# Side-chain swaps in a minibinder against a DUF736 protein

The target was a DUF736 domain-containing protein from Alphaproteobacteria: MSSKLASLTKNDKDIFVGTLATMAVRTRISIVPNAKAHGDQPDYRIFANGDYEIGAAWKKMSETTGNEYLSVKMAAPELGAMAIYANVIALDQIGEDNVTHLMLWSAREPQASASQMAA

The starting binder was a helical miniprotein of 93 residues: SKAQVLLIAELMQPFIKRFYKKLKEEPSEEKFNLFVNSILSTIIALKEAGMSPEDIKLLKDLLVKAISKEDPEGAKEFEKRFEEFWEKYIKSQ

Modelled complex:
Amino acid sequence: MSSKLASLTKNDKDIFVGTLATMAVRTRISIVPNAKAHGDQPDYRIFANGDYEIGAAWKKMSETTGNEYLSVKMAAPELGAMAIYANVIALDQIGEDNVTHLMLWSAREPQASASQMAA
Amino acid sequence: SKAQVLLIAELMQPFIKRFYKKLKEEPSEEKFNLFVNSILSTIIALKEAGMSPEDIKLLKDLLVKAISKEDPEGAKEFEKRFEEFWEKYIKSQ
């Protein structure tokens, strides 16, 4: 199983686009800012093929560096029976094909060490 | 960069802790092999995304230290497998 789920490009509207590749699917995704009104809503919503919502993301801050990253949860029938958890991290430099971020698979997270996350 | 390495190490620590919590409940060499391969796959992805060999070595050292807190023998085995894998991977590039 590959730990890299997607290579992403973040544009100037704070939208991340790329191809999600899992054992089950290979599809275009976008991570789009959520017009967050209050409280428990995620910071981003994740769509496949333009408008099929498959997940959500929350901004997090590294305790070690203060750098921002995204915590991702995706769940849809096409992705399999289990939710997929991941982190989106920024690259130091813009990579090939203008890749700015990687989505890296993460083990399922209960609420423990990330107790402030709504997953 | 060193900041990127530290972030990745931070994000991997809960994964390492949860793995060893489950491994203690149900020991499995097969699960340990999958755990090691998952970490190596992450390292490959970082190398292909442009992380320097120096930063990758720092990341490996941080992960060995984190694994050693849970399983000193597993940390030695992980480091051995990393070194064997990395030599082969670099030469094939």

The site spanned several target strands and their neighboring loops. The binder's first helix lay across target Y69, N87, I89 and W105, beside a polar stretch from S62 to T65. Its second helix reached target S3, K4, L91 and L102. All structures and outcomes here were computed rather than measured, and remain unverified predictions.

## E to R at position 10

Binder E10 hydrogen-bonded to target S62 and T64 and to the backbone of E63 and T64. Compared with the starting design, the swap to R produced much looser predicted binding and was discarded.

R10 only grazed target T64, the binder shifted, and its L6 lost target T64 and T65. The hydrogen bonds accepted by glutamate probably outweighed any repulsion from target E63.

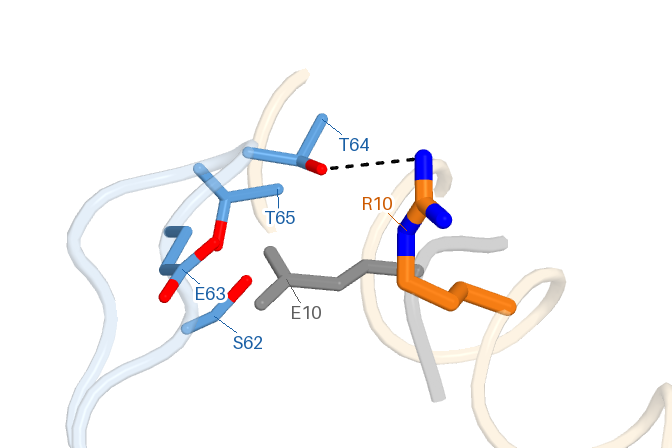
E to R at position 10, with the old side chain gray, the new one orange, and target S62, E63, T64 and T65 blue. These views use one predicted model apiece and draw its polar contacts as dashes; the text follows the consensus of the predictions, so the two can differ.

## S to H at position 38

Binder S38 hydrogen-bonded through its backbone to target S3. For the swap to H, the computed binding verdict was favorable, and this mutant became the best design so far.

H38 kept that bond and rested against target S3 and W105. Its ring probably covered surface that serine was too small to reach.

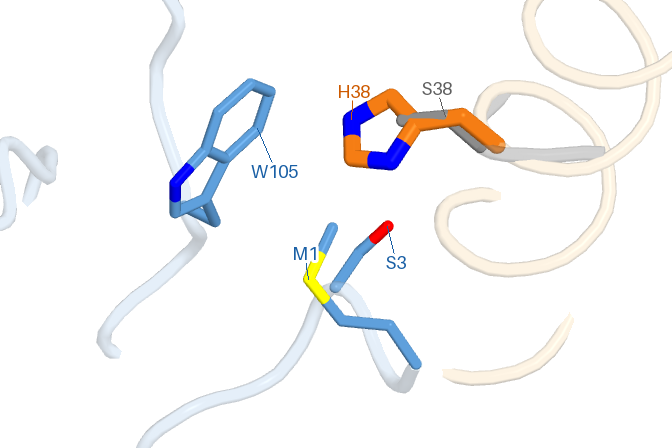
S to H at position 38, with target M1, S3 and W105.

## A to L at position 49

Binder A49 sat against target L91 and L102. Introducing L sharply lowered the predicted affinity, so alanine stayed.

The mutant could not be placed reliably on the target. Although leucine suits hydrophobic neighbors, there may have been room for little more than a methyl group.

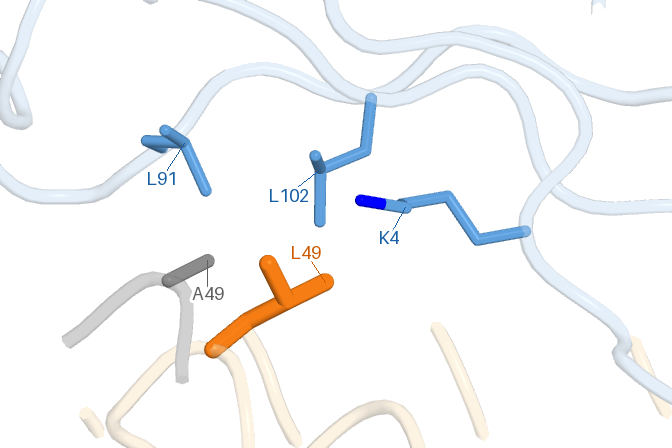
A to L at position 49, with target K4, L91 and L102.

## L to F at position 11

Binder L11 touched target Y69 and N87. In silico, the F mutant's affinity declined steeply relative to the best design so far, and it was dropped.

No dependable binding arrangement emerged. A rigid, flat ring may have fitted poorly where the branched leucine had been.

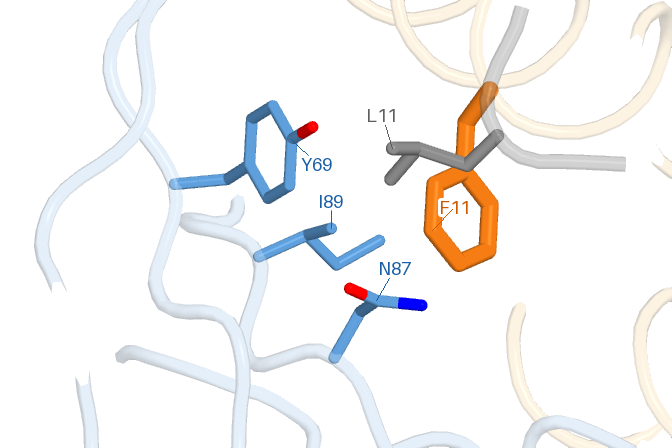
L to F at position 11, with target Y69, N87 and I89.

## A to D at position 3 and H to Y at position 38

Binder A3 brushed target T65 and N67, while H38 met target S3 and W105. Judged against the best design so far, this mutant's modelled hold was neither firmer nor looser, and neither swap was kept.

D3 leaned on target T65. Y38 retained both neighbors but exchanged the hydrogen bond to S3 for one to the W105 backbone, suggesting that either ring could serve here.

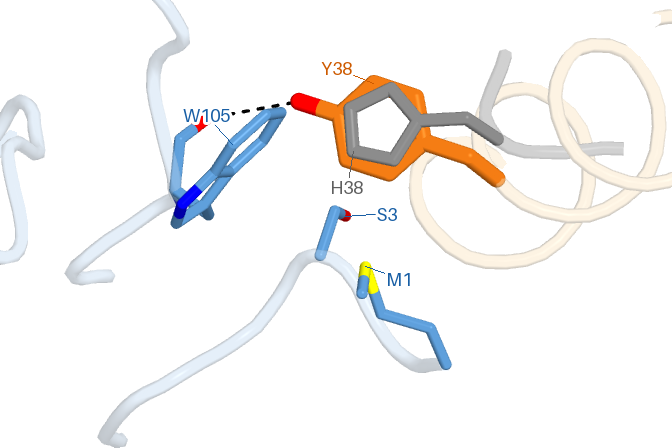
H to Y at position 38, with target M1, S3 and W105.

## I to R at position 8 and L to Q at position 11

Binder I8 contacted target I89, and L11 contacted target Y69 and N87. Together, the swaps produced far looser predicted binding than the best design so far and were rejected.

The mutant's placement was uncertain. Polar side chains probably disrupted a largely hydrophobic patch, though neither swap was tested alone.

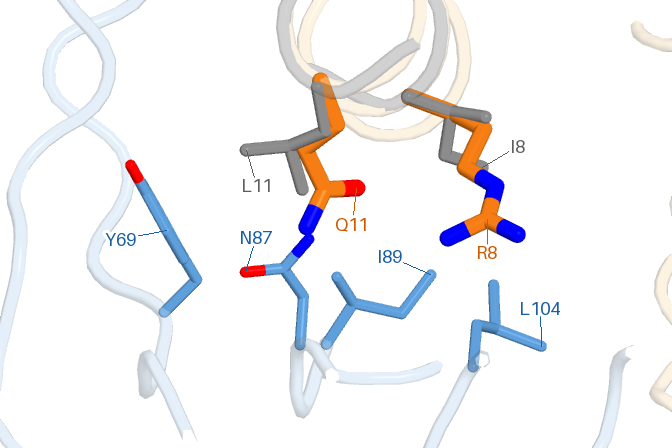
I to R at position 8 and L to Q at position 11, laid onto the earlier design's pose, with target Y69, N87, I89 and L104.

## A to T at position 3 and L to K at position 7

Binder A3 lightly touched target T65 and N67, while L7 lay against target S62, Y69 and I89. The predicted verdict on this pair was strongly unfavorable, and both swaps were dropped.

No trustworthy complex was obtained. Position 7 was the likelier cause, since it had the more substantial contacts to lose.

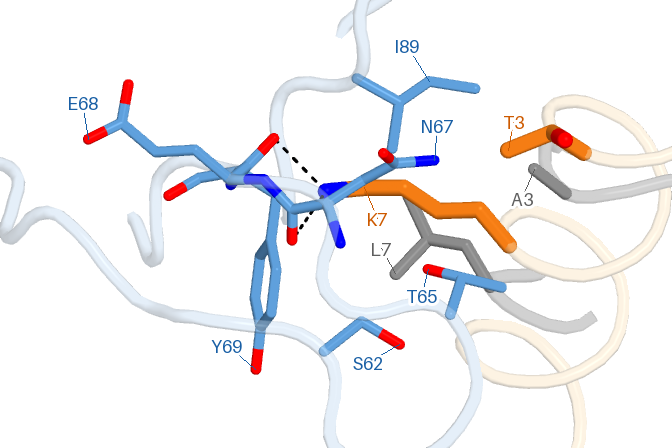
A to T at position 3 and L to K at position 7, with target S62, T65, N67, Y69 and I89.

## L to K at position 7

Binder L7, resting on target S62, Y69 and I89, was next changed alone. Introducing K greatly lowered the expected affinity, and leucine was retained.

Again the binding geometry was unresolved. Lysine was thus sufficient for the loss, probably because burying a charge against target Y69 and I89 was costly.

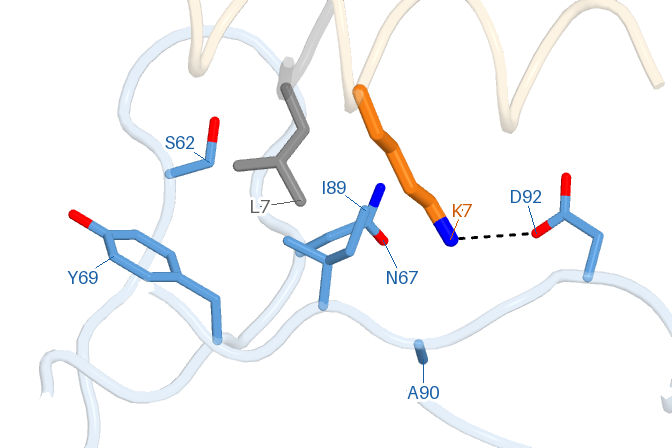
L to K at position 7, with target S62, N67, Y69 and I89.

## Q to R at position 4 and L to F at position 11

Binder Q4 touched target D92 and hydrogen-bonded to the A90 backbone, while L11 met target Y69 and N87. The mutant's computed affinity fell far below that of the best design so far, and it was set aside.

Its contacts could not be assigned with confidence. F11 had already been harmful alone, so the result said little about R4.

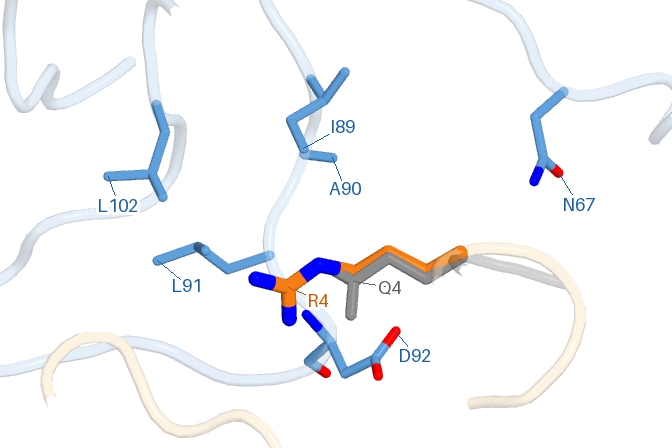
Q to R at position 4, with target I89, A90, L91 and D92.

## Q to L at position 4 and S to E at position 41

Binder Q4 engaged target A90 and D92, while S41 skimmed target S2 and S3. This mutant's predicted hold was firmer than that of the best design so far, and both swaps were carried forward.

L4 stayed against target D92 without the hydrogen bond to A90, and E41 only brushed target M1, S2 and S3. These contacts did not explain the gain, and neither swap could be credited alone.

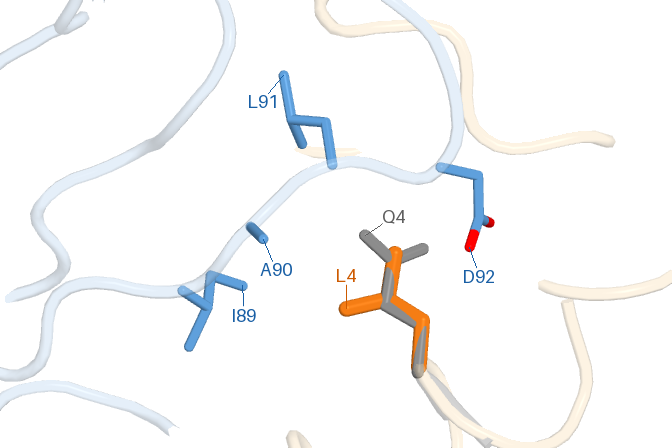
Q to L at position 4, with target I89, A90, L91 and D92.

## L to F at position 11 and A to I at position 45

Binder L11 adjoined target Y69 and N87, and A45 adjoined target K4. Compared with the best design so far, the swaps produced much looser modelled binding and were discarded.

F11 additionally reached target I89, and I45 reached target S3. However, binder L6, F15 and A49 lost target T64, W105 and L102, respectively. The extra bulk may have wedged the surfaces apart.

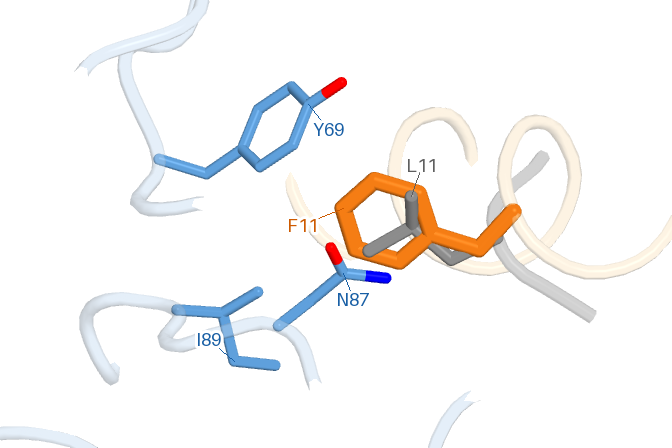
L to F at position 11, with target Y69, N87 and I89.

## R to Y at position 18 and H to K at position 38

Binder R18 hydrogen-bonded to the backbone of target R108, and H38 lay against target S3 and W105. The computed binding verdict was unfavorable, so neither swap was kept.

Y18 found no lasting partner. K38 touched target W105 and hydrogen-bonded through its backbone to S3. Losing arginine's hydrogen bond, histidine's ring or both could have accounted for the decline.

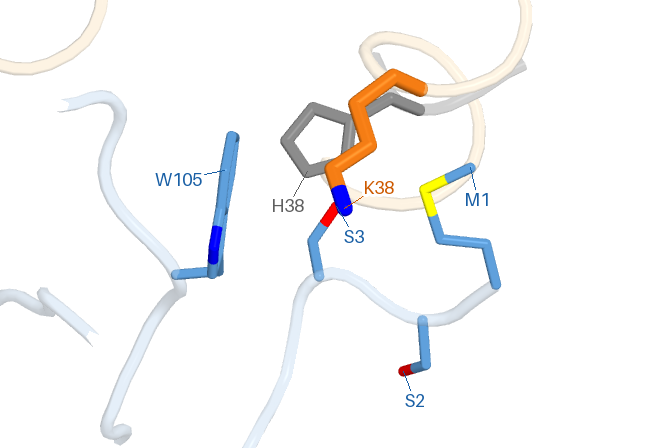
H to K at position 38, with target M1, S2, S3 and W105.

## L to N at position 7 and F to W at position 15

Binder L7 covered target Y69 and I89, while F15 met target W105 and A107. Introducing both swaps lowered the predicted affinity severely, and the mutant was rejected.

N7 hydrogen-bonded to target S62 but left Y69 and I89, and W15 kept only target A107. The new polar bond apparently could not repay the lost hydrophobic contact.

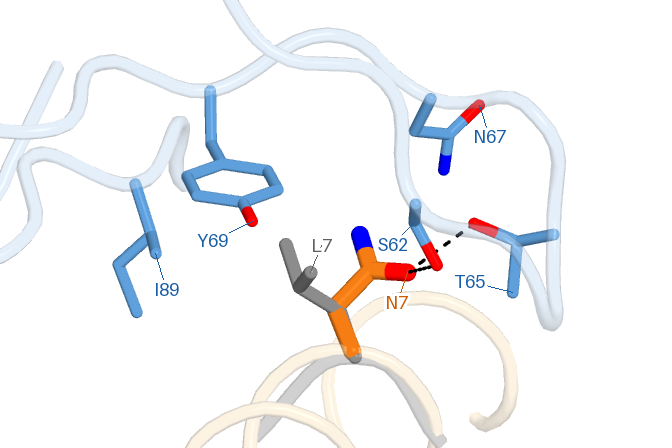
L to N at position 7, with target S62, Y69 and I89.

## E to K at position 54

Binder E54, in the third helix, had no consistent contact with the target. In silico, the K mutant's affinity was on par with the best design so far, and glutamate stayed.

K54 also lacked a partner, which probably explained why reversing the charge mattered little.

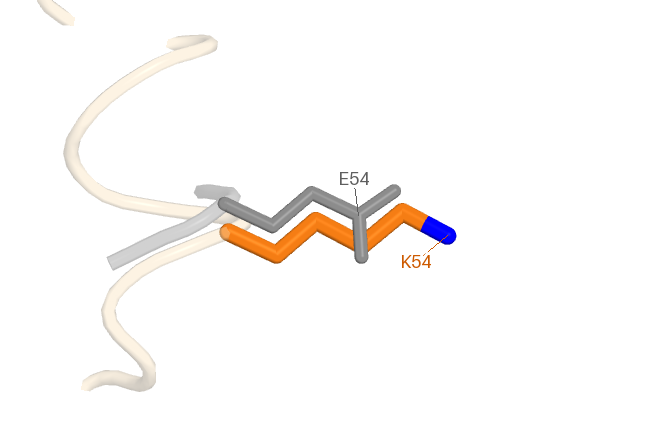
E to K at position 54, with no target residue near enough to draw.

## F to E at position 19 and P to K at position 72

Neither F19, in the binder's first helix, nor P72, in its fourth, touched the target steadily. Judged against the best design so far, the mutant's modelled hold was firmer, and both swaps were adopted.

The new residues made no stable target contacts either, but binder P14 now met target R108. The benefit may have been indirect, perhaps through the binder's helices, and could not be assigned to either swap.

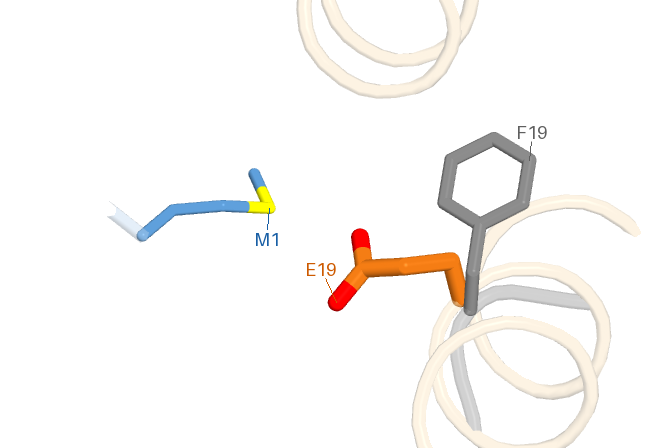
F to E at position 19, with target M1.

## L to I at position 7 and L to R at position 11

Binder L7 and L11 shared target Y69 and also touched target I89 and N87, respectively. The swaps produced far looser predicted binding than the best design so far and were dropped.

I7 instead met target S62, T65 and N67, while R11 kept leucine's neighbors. Binder I8, P14 and A49 lost target I89, R108 and L102, respectively. Altered branching, added charge or both may have unseated the helix.

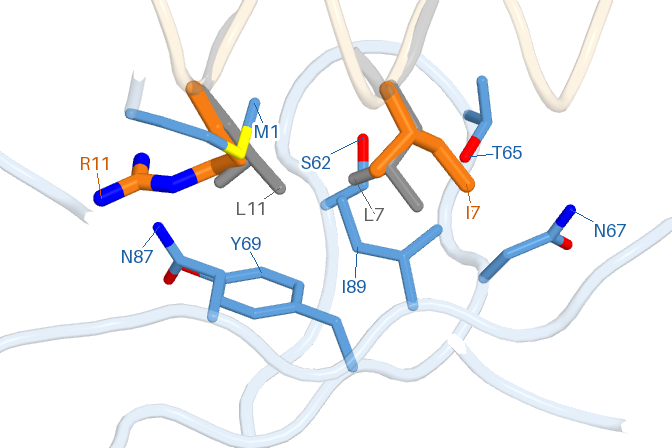
L to I at position 7 and L to R at position 11, with target S62, T65, N67, Y69, N87 and I89.

## P to W at position 14

Binder P14 rested against target R108. For the swap to W, the predicted binding verdict was strongly unfavorable, and proline remained.

W14 still touched target R108, and binder R18 gained a hydrogen bond to the backbone of target A107. The contacts therefore left the loss unexplained.

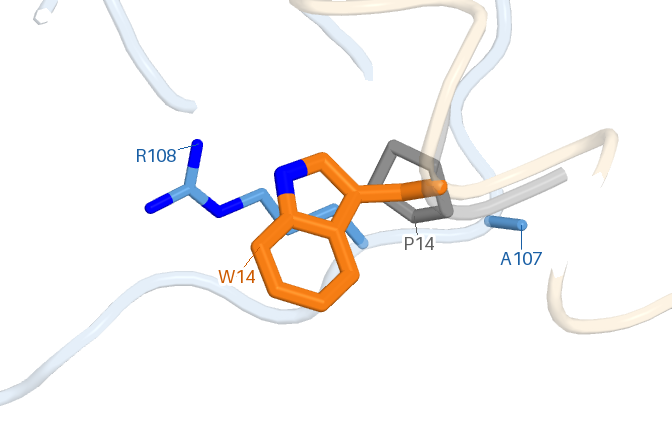
P to W at position 14, with target A107 and R108.

## L to Y at position 11

Binder L11 still sat against target Y69 and N87. Introducing Y sharply lowered the computed affinity, and the swap was rejected.

The mutant had no reliable bound position. As with phenylalanine, an aromatic ring probably fitted this space less well than leucine.

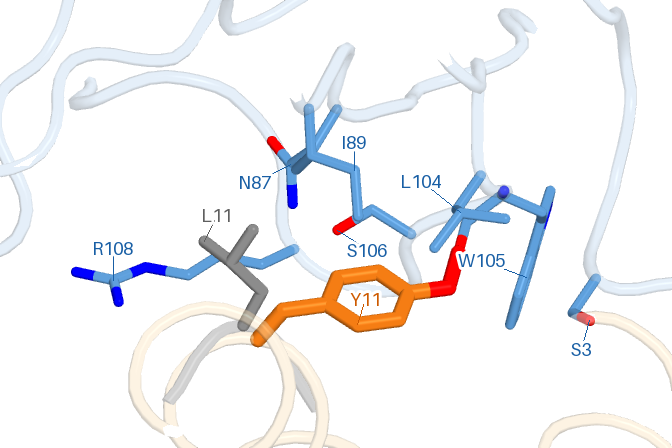
L to Y at position 11, with target N87, I89, L104 and W105.

## L to Y at position 7 and L to V at position 46

Binder L7 contacted target Y69 and I89, while L46 grazed target L102 and L104. The mutant's predicted affinity declined steeply relative to the best design so far, and neither swap was kept.

How it would sit on the target was unclear. Tyrosine may have crowded position 7, though an effect of the shorter V46 could not be excluded.

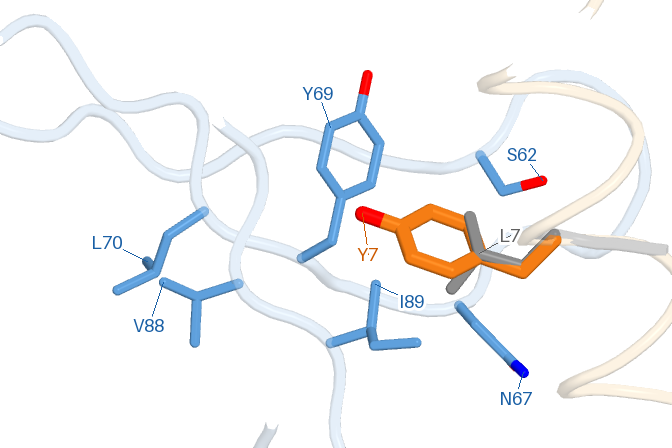
L to Y at position 7, laid onto the earlier design's pose, with target S62, N67, Y69 and I89.

## The resulting design and the target's preferences

The best design overall had this sequence: SKALVLLIAELMQPFIKREYKKLKEEPSEEKFNLFVNHILETIIALKEAGMSPEDIKLLKDLLVKAISKEDKEGAKEFEKRFEEFWEKYIKSQ

It combined Q to L at position 4, F to E at position 19, S to H at position 38, S to E at position 41 and P to K at position 72. Its predicted binding was far better than that of the starting design, and its interface was modelled with confidence.

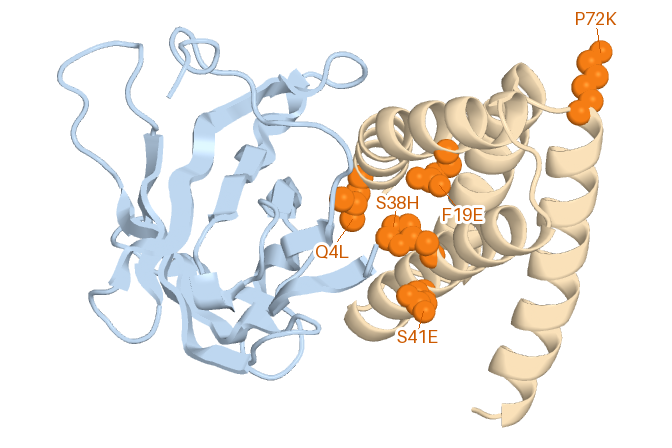
The final complex, with the target pale blue, the binder pale orange and the side chains that differ from the start as orange spheres.

The predictions favored an aliphatic center on the binder's first helix, with L7, I8 and L11 covering target Y69, N87 and I89. Beside it, they favored glutamate at position 10 to accept hydrogen bonds from target S62 through T64. On the second helix they preferred a ring at position 38 against target S3 and W105, and a small alanine at position 49 against target L91 and L102. Binder P14 was worth keeping, as probably were F15, R18 and A45, although those were changed only in double mutants.

The changes to avoid, by the same predictions, were charge at position 7, aromatic rings at position 11, arginine at position 10, and added bulk at positions 14 and 49. Every mutant that replaced binder L7 or L11 was predicted to bind far more weakly, making these leucines the clearest residues to preserve.